Client: How does a binder grip a surface where greasy side chains lie among charged ones and glycines offer little but backbone? My target is dihydroneopterin aldolase from Halobacteria: MPTDAQQACFEAGIKFGSLYHQFAGTPVSPDSARSLERAMADAIENQPHCESVTVAVDDDAVREAIDHDEGYAELTGHLMTVEMRVRYRGVTVRTRMAMEDGYPRMRLVDVVDDGTSTDDDGAGDDGSAGAADGDR

My starting minibinder is: SLSNKLFSLYFSGQVDGKDGKAEIALVFEDNDGDYYAMKASFDKDENSEEIDYDSFKEISKDEVDEVFEEMIEEMKEELGI

Backbone model:
């Protein structure tokens, strides 16, 4: 089974992949960029274990990418940065998107284990099927 | 597990099915430079994800493109596309 830190890494990777594939190709202009940033962040922040998502669209990059006749660009990783903070149990993972070889990769910035991931051996569960483990 | 590994996302791809369901192919790179393939699913209506841990498999860097494309094709067949 994965450790809590490994689970947090997997969760962060899935959330980034989902964010990118849901929103890549979306029309964007400097006028719509702030609303798009909020919509992307909100869509992912509602998922379990997601503490925050920050999307920053680069207005100058958007202006350079705009098709002269259409007035908008299609959102790609070249036009934005994405940072996420994901918490699974006692582990918090921070990630940042980086464009590498023309592809948006998710890189770990920080992984912090605050030591609160120990499950309680508490009595009272009649199912007893939970992840009861030794006291810590 | 014996592993102290941490994972960064190297590649991902998504195949959308009907009814808000999707499958996601993932390739992770660990902190030692080794690569792993894995699948997950997403349900847009429930806003939920589920990791298929049985699919987790170490792969070589040279295999990444081939494995990724095979996963995408398998997901299309599973979703009826």
């Amino acid at each position: 089974m994965p450790t809590d830190a490994q689970q947090a890494c997997f969760e962060a990777g899935i959330k980034f992949g989902s964010l990118y594939h849901q929103f890549a190709g979306t029309p964007v202009s400097p006028d719509s960029a702030r609303s798009l940033e909020r919509a992307m962040a909100d869509a992912i922040e509602n998922q379990p274990h997601c503490e925050s998502v920050t999307v920053a669209v680069d207005d100058d990059a958007v202006r350079e990418a705009i098709d002269h006749d259409e007035g908008y660009a299609e959102l790609t990783g070249h036009l934005m940065t994405v940072e996420m903070r994901v918490r699974y149990r006692g582990v918090t993972v921070r990630t940042r998107m980086a464009m590498e070889d023309g592809y948006p990769r998710m890189r770990l910035v920080d992984v912090v284990d605050d030591g609160t991931s120990t499950d309680d051996d508490g009595a009272g569960d009649d199912g007893s099927a939970g992840a009861a483990d030794g006291d810590r | 597990s014996l592993s102290n590994k941490l994972f960064s996302l190297y590649f991902s791809g998504q195949v959308d099915g009907k009814d808000g369901k999707a499958e996601i192919a993932l390739v992770f790179e660990d902190n030692d430079g080794d690569y792993y393939a894995m699948k997950a699913s997403f349900d847009k209506d429930e806003n939920s994800e589920e990791i298929d841990y049985d699919s987790f498999k170490e792969i070589s860097k040279d295999e990444v493109d081939e494995v990724f494309e095979e996963m995408i094709e398998e997901m299309k067949e599973e979703l009826g596309i």

Consultant: It must cover a target helix bearing Phe10 and Ile14, and a strand bearing Arg105 and Met106, while accommodating the charges. Every structure and verdict here is computed, with no assay behind it.

Client: Do aspartate in place of Phe11 and histidine in place of Ile51 compromise recognition?

Consultant: Yes, severely: no reliable complex is predicted. Binder Phe11 rests on target Tyr103, and Ile51 on target Ile14. Both substitutions make nonpolar contacts more polar, and either could be responsible.

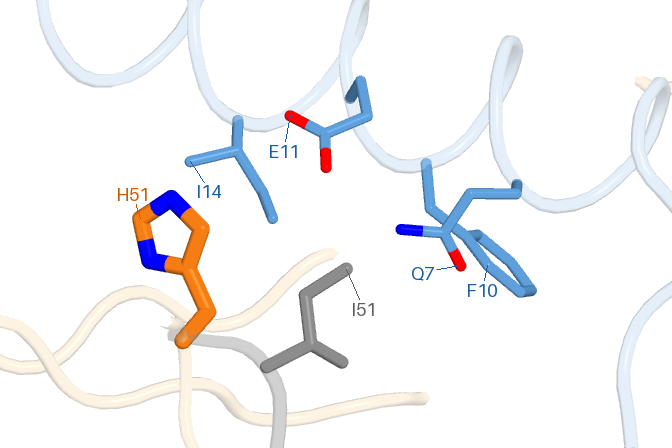
Histidine in place of Ile51, overlaid on the earlier pose near Gln7, Phe10, Glu11 and Ile14, with the old side chain gray, the new orange and target residues blue. Dashes in these pictures mark polar contacts in a single prediction; the description keeps to bonds found in a majority of the models.

Client: With aspartate in place of Phe42, does the mutant hold on as well?

Consultant: No, it is predicted to hold far less well, with no trustworthy pose. Phe42 only grazes target Gln47, so contacts explain little. Its ring may support the binder's own fold.

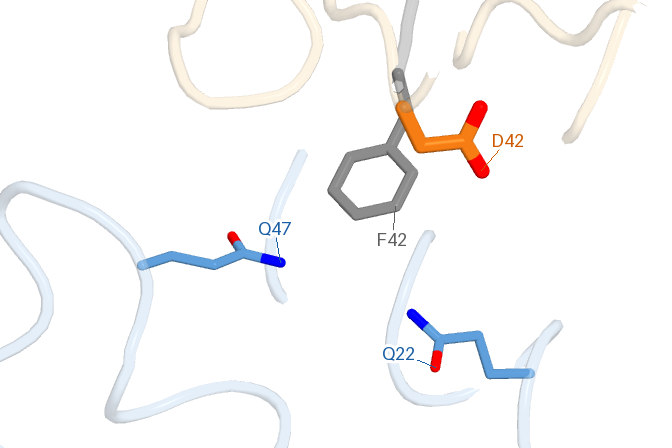
Aspartate in place of Phe42, overlaid on the earlier pose near target Gln22 and Gln47.

Client: Is aspartate in place of Asn4 neutral for binding?

Consultant: Yes, neutral as modelled. Either loop residue just brushes target Gln6. Binder Ser12 loses a hydrogen bond to target His21 at no evident cost, and the starting sequence remains the working design.

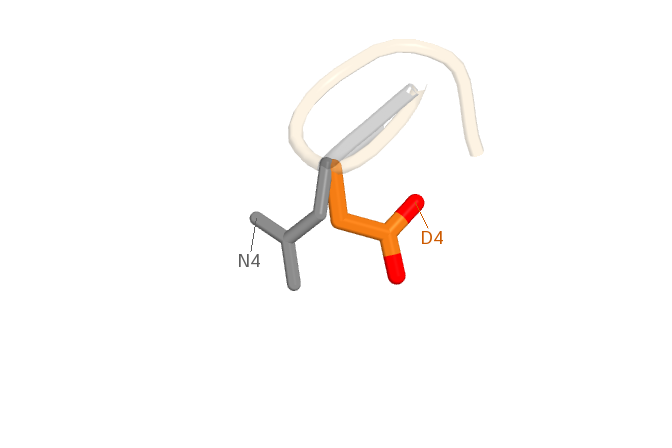
Aspartate in place of Asn4, with no target residue close enough to draw.

Client: Should leucine in place of Asn4 be considered a downgrade?

Consultant: Yes, a large predicted downgrade. Leucine reaches target Leu108 and Val111, but the pose shifts. Binder Leu6 leaves target Cys9 and Val111, and Lys5 loses its backbone hydrogen bond to target Gln6. The new leucine may compete for the patch Leu6 occupies.

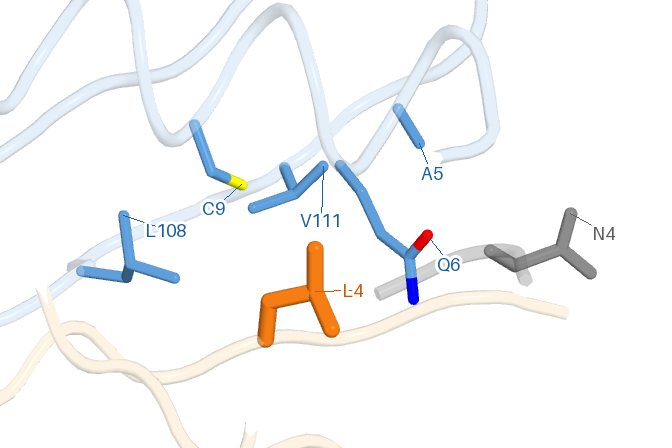
Leucine in place of Asn4 near target Cys9, Leu108 and Val111, with the old binder overlaid on the new pose.

Client: My budget only covers improved binding. Does valine in place of Tyr10, with phenylalanine in place of Leu26, qualify?

Consultant: It doesn't; predicted binding goes down. Tyr10 lies against target Arg105 and forms a backbone hydrogen bond to it, whereas valine scarcely reaches it. Phe26 keeps leucine's contact with target Ile14. Binder Glu29 gains a salt bridge to Arg105, while Ser8 leaves target Met106. I suspect the missing tyrosine, but neither substitution is isolated.

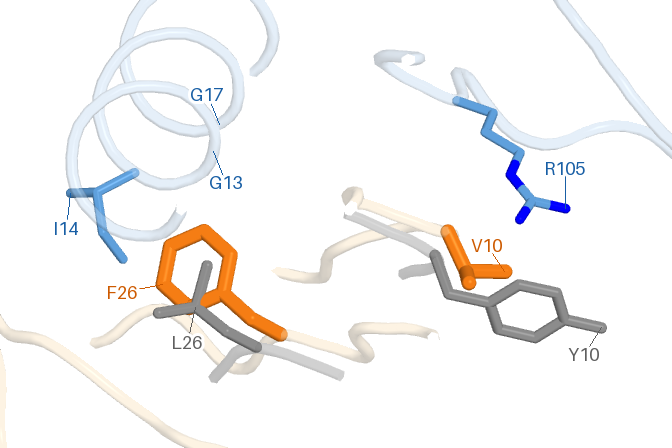
Valine in place of Tyr10 and phenylalanine in place of Leu26, with target Gly13, Ile14, Gly17 and Arg105.

Client: Does tryptophan in place of Leu9 give the target a stronger partner?

Consultant: No, a much weaker one by prediction, without a dependable pose. Leu9 fits against target Gly13 and Met106 and pairs with the Met106 backbone. Tryptophan is probably too bulky for that space between helix and strand.

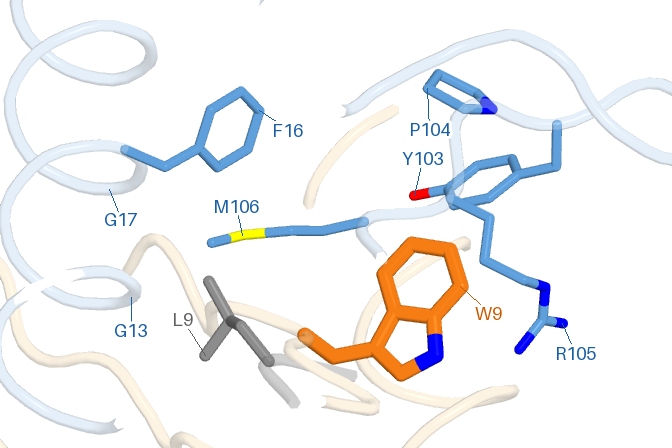
Tryptophan in place of Leu9, with target Gly13, Phe16, Gly17 and Met106.

Client: Do arginine in place of Leu26 and leucine in place of Phe42 compromise recognition?

Consultant: Yes, predicted recognition suffers badly. Arginine keeps the contact with target Ile14, bonds to its backbone and reaches Gly17, while Leu42 makes no lasting contact. Binder Tyr10 and Ser12 lose their hydrogen bonds to target Arg105 and His21, respectively. A partly buried charge or the missing ring could be responsible.

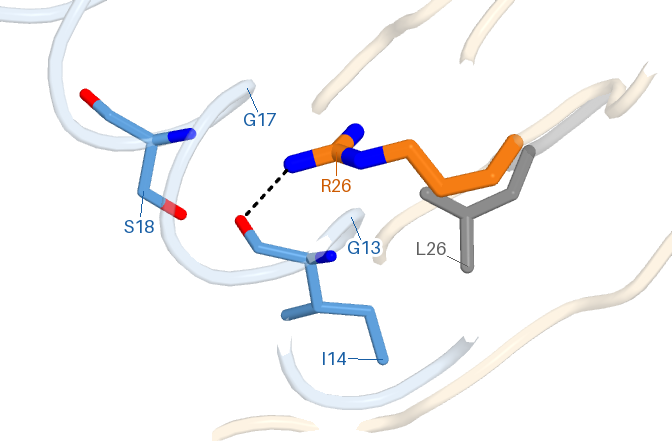
Arginine in place of Leu26 near target Gly13, Ile14, Gly17 and Ser18, with the old binder overlaid on the new pose.

Client: With aspartate in place of Glu49, does the mutant still hold on as well?

Consultant: Yes, and even better in the prediction, so it becomes the working design. Glu49 touches target Ile14 and forms a salt bridge with Lys15, but sits near the like-charged Glu11. The shorter aspartate rests on target Pro48 instead. Binder Ile24 gains target Gly17, while Ser8 leaves Met106. Eased repulsion is one possible explanation.

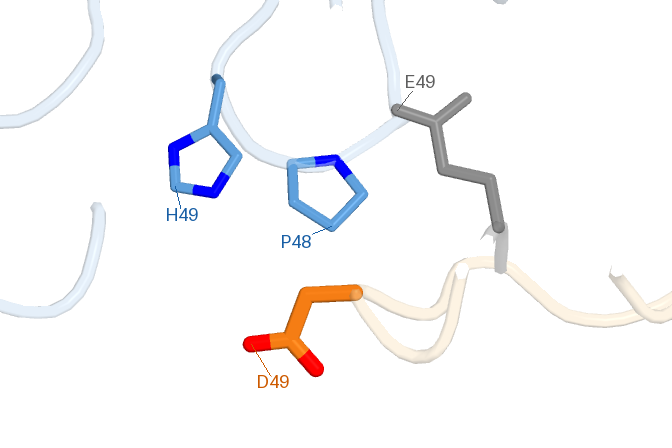
Aspartate in place of Glu49 near target Pro48 and His49, with the old binder overlaid on the new pose.

Client: Is tyrosine in place of Ser8 a neutral change?

Consultant: No, it is predicted to be detrimental. In the working design, Ser8 touches target Arg107 and hydrogen-bonds to the Leu108 backbone. Tyrosine lies against both but loses that bond. Despite small gains elsewhere, a compact polar residue seems to suit this strand better.

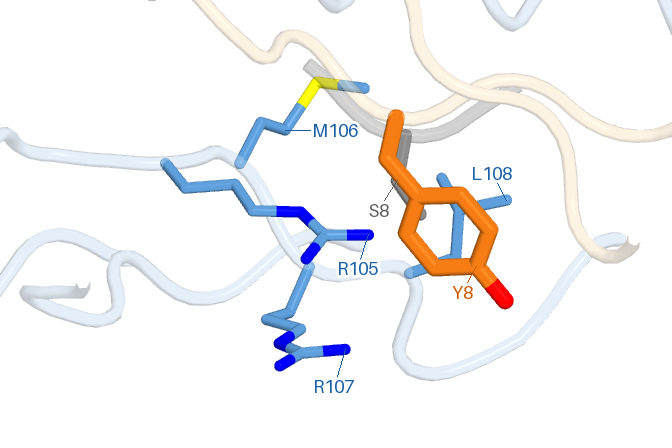
Tyrosine in place of Ser8, with target Arg105, Met106, Arg107 and Leu108.

Client: Is glutamate in place of Lys5, with glutamine in place of Tyr10, a downgrade?

Consultant: Yes, a steep one as computed. Glu5 keeps the backbone hydrogen bond to target Gln6. Gln10 hydrogen-bonds to target Arg105 but no longer packs against it. A ring may suit arginine's flat end better, though the charge reversal could also hurt this acid-rich pairing.

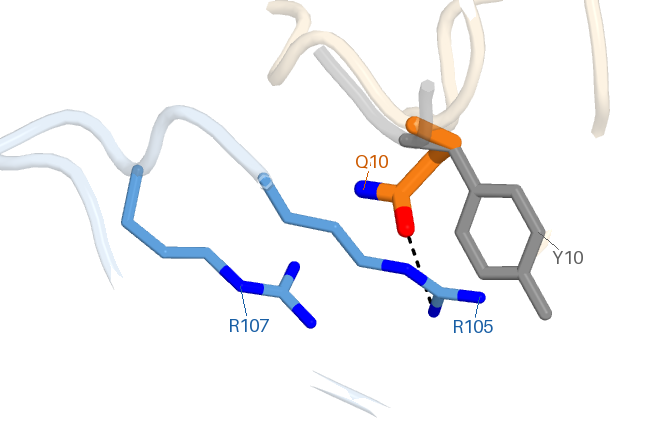
Glutamine in place of Tyr10, with target Arg105 and Arg107.

Client: Does lysine in place of Phe11, with tyrosine in place of Ser12, qualify for my budget?

Consultant: It qualifies; predicted binding goes up, and both join Asp49 in the working design. Ser12 hardly reaches target Gly17, whereas tyrosine spreads across Ile14, Gly17, Ser18 and His21. Lys11 largely gives up phenylalanine's contact with target Tyr103. Binder Phe42, Ser48 and Asp49 gain contacts, although Leu9 loses its backbone pairing and Ile24 leaves Gly17. A ring covering the space glycine leaves open is a plausible benefit, but the pair shares the credit.

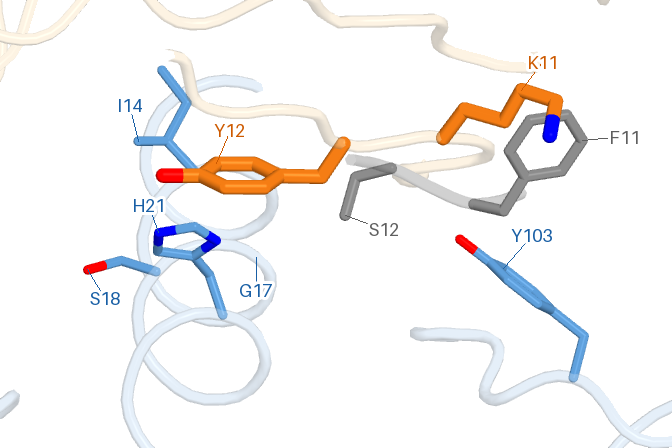
Tyrosine in place of Ser12 and lysine in place of Phe11, with target Ile14, Gly17, Ser18, His21 and Tyr103.

Client: Do valine in place of Ser8 and threonine in place of Tyr12 make a stronger partner?

Consultant: No, a far weaker one is expected, with no credible pose. Ser8 now only skims the target strand, while Tyr12 covers the helix around Gly17. Threonine is probably too short to do likewise, though valine may contribute.

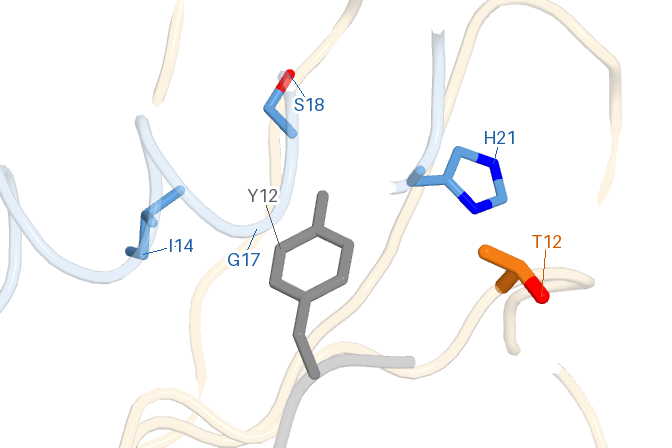
Threonine in place of Tyr12, overlaid on the earlier pose near target Ile14, Gly17, Ser18 and His21.

Client: Do glutamine in place of Tyr12 and lysine in place of Asp49 compromise recognition?

Consultant: Yes, heavily; no convincing complex is predicted. Glutamine lacks the ring covering the helix. In the working design, Asp49 now touches target Ile14 and pairs with Lys15, so lysine could turn attraction into repulsion. Asp49 is also near target Glu11, which makes eased repulsion a doubtful explanation for its earlier gain.

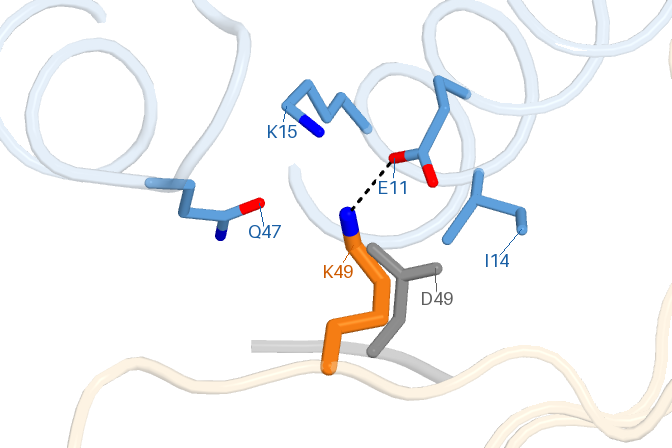
Lysine in place of Asp49, with target Glu11, Ile14, Lys15 and Gln47.

Client: With aspartate in place of Ser3, does the mutant hold on as well?

Consultant: Yes, about as well in the model, and it isn't carried forward. Serine grazes target Thr3 and Gln6, and aspartate just Gln6. Binder Asn47 loses its packing against target Gln47 without apparent penalty.

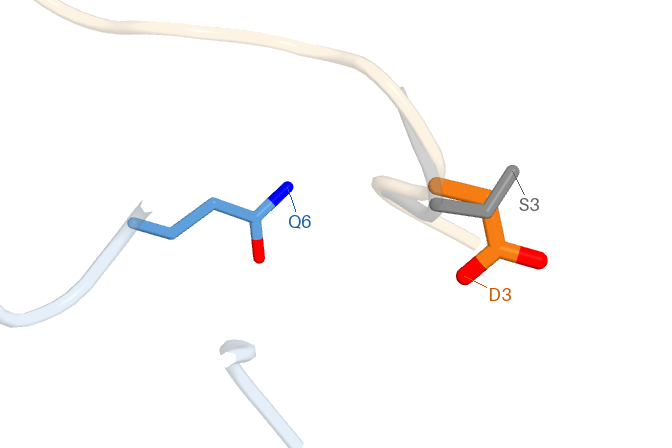
Aspartate in place of Ser3, with target Gln6.

Client: Is phenylalanine in place of Tyr10, with asparagine in place of Ile51, neutral?

Consultant: No, the predicted harm is large, and no pose can be trusted. Phenylalanine retains a ring for target Arg105, dropping only the hydroxyl. Asparagine puts a polar amide where Ile51 meets target Phe10 and Ile14. That seems the likelier cause, although the substitutions aren't separated.

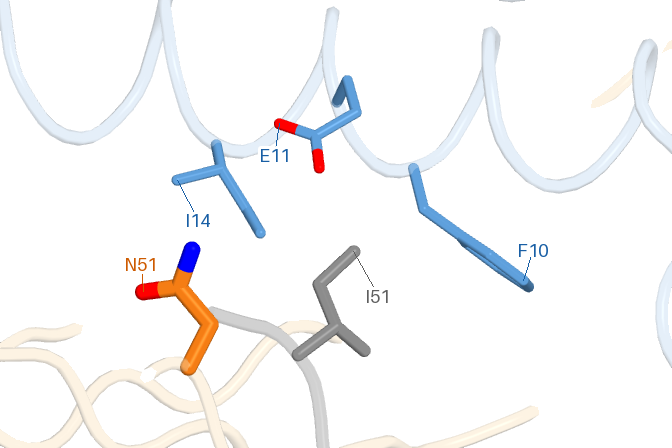
Asparagine in place of Ile51, overlaid on the earlier pose near target Phe10, Glu11 and Ile14.

Client: Is aspartate in place of Leu6, with glutamine in place of Phe7, a downgrade?

Consultant: Yes, a major predicted downgrade. Leu6 nestles against target Cys9, Leu108 and Val111, and Phe7 against Gln6 and Phe10. The pose moves, bringing binder Asp6 to target Arg107 and binder Gln7 into backbone pairing with Leu108. Binder Leu2 and Lys5 lose their bonds to target Gln6. New polar contacts apparently cannot replace the nonpolar packing.

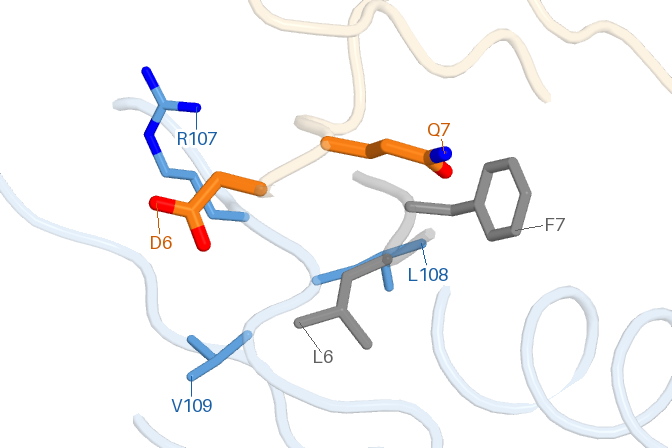
Aspartate in place of Leu6 and glutamine in place of Phe7 near target Arg107, Leu108 and Val109, with the old binder overlaid on the new pose.

Client: Which design comes out best?

Consultant: The one carrying Lys11, Tyr12 and Asp49, with a confidently modelled interface and better predicted binding than the start: SLSNKLFSLYKYGQVDGKDGKAEIALVFEDNDGDYYAMKASFDKDENSDEIDYDSFKEISKDEVDEVFEEMIEEMKEELGI

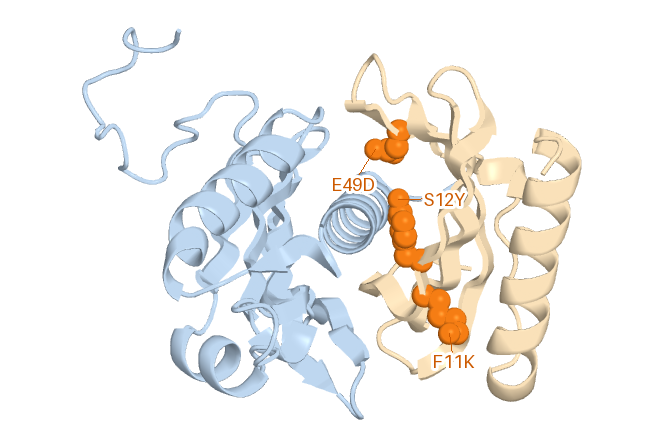
The whole final complex, with the target pale blue, the binder pale orange and the changed side chains as orange spheres.

Client: What does this target want from a binder?

Consultant: The predictions favor nonpolar cover for its helix: binder Phe7, Phe28, Met38, Ile51, Tyr53 and Phe56 around target Phe10, Leu26 on Ile14, and Tyr12 over Gly17. Along the target strand, they favor Leu6 against Leu108 and Val111, a small polar residue at binder position 8, leucine at 9, and Tyr10 and Glu29 beside Arg105. A short acid suits position 49, and Phe42 is worth keeping.

They argue against extra bulk at binder positions 8 and 9, leucine at 4, and polar replacements at the nonpolar contacts of 6, 7, 26 and 51, though that last evidence comes from paired substitutions. Aspartate at 3 or 4 is tolerated, with no predicted gain.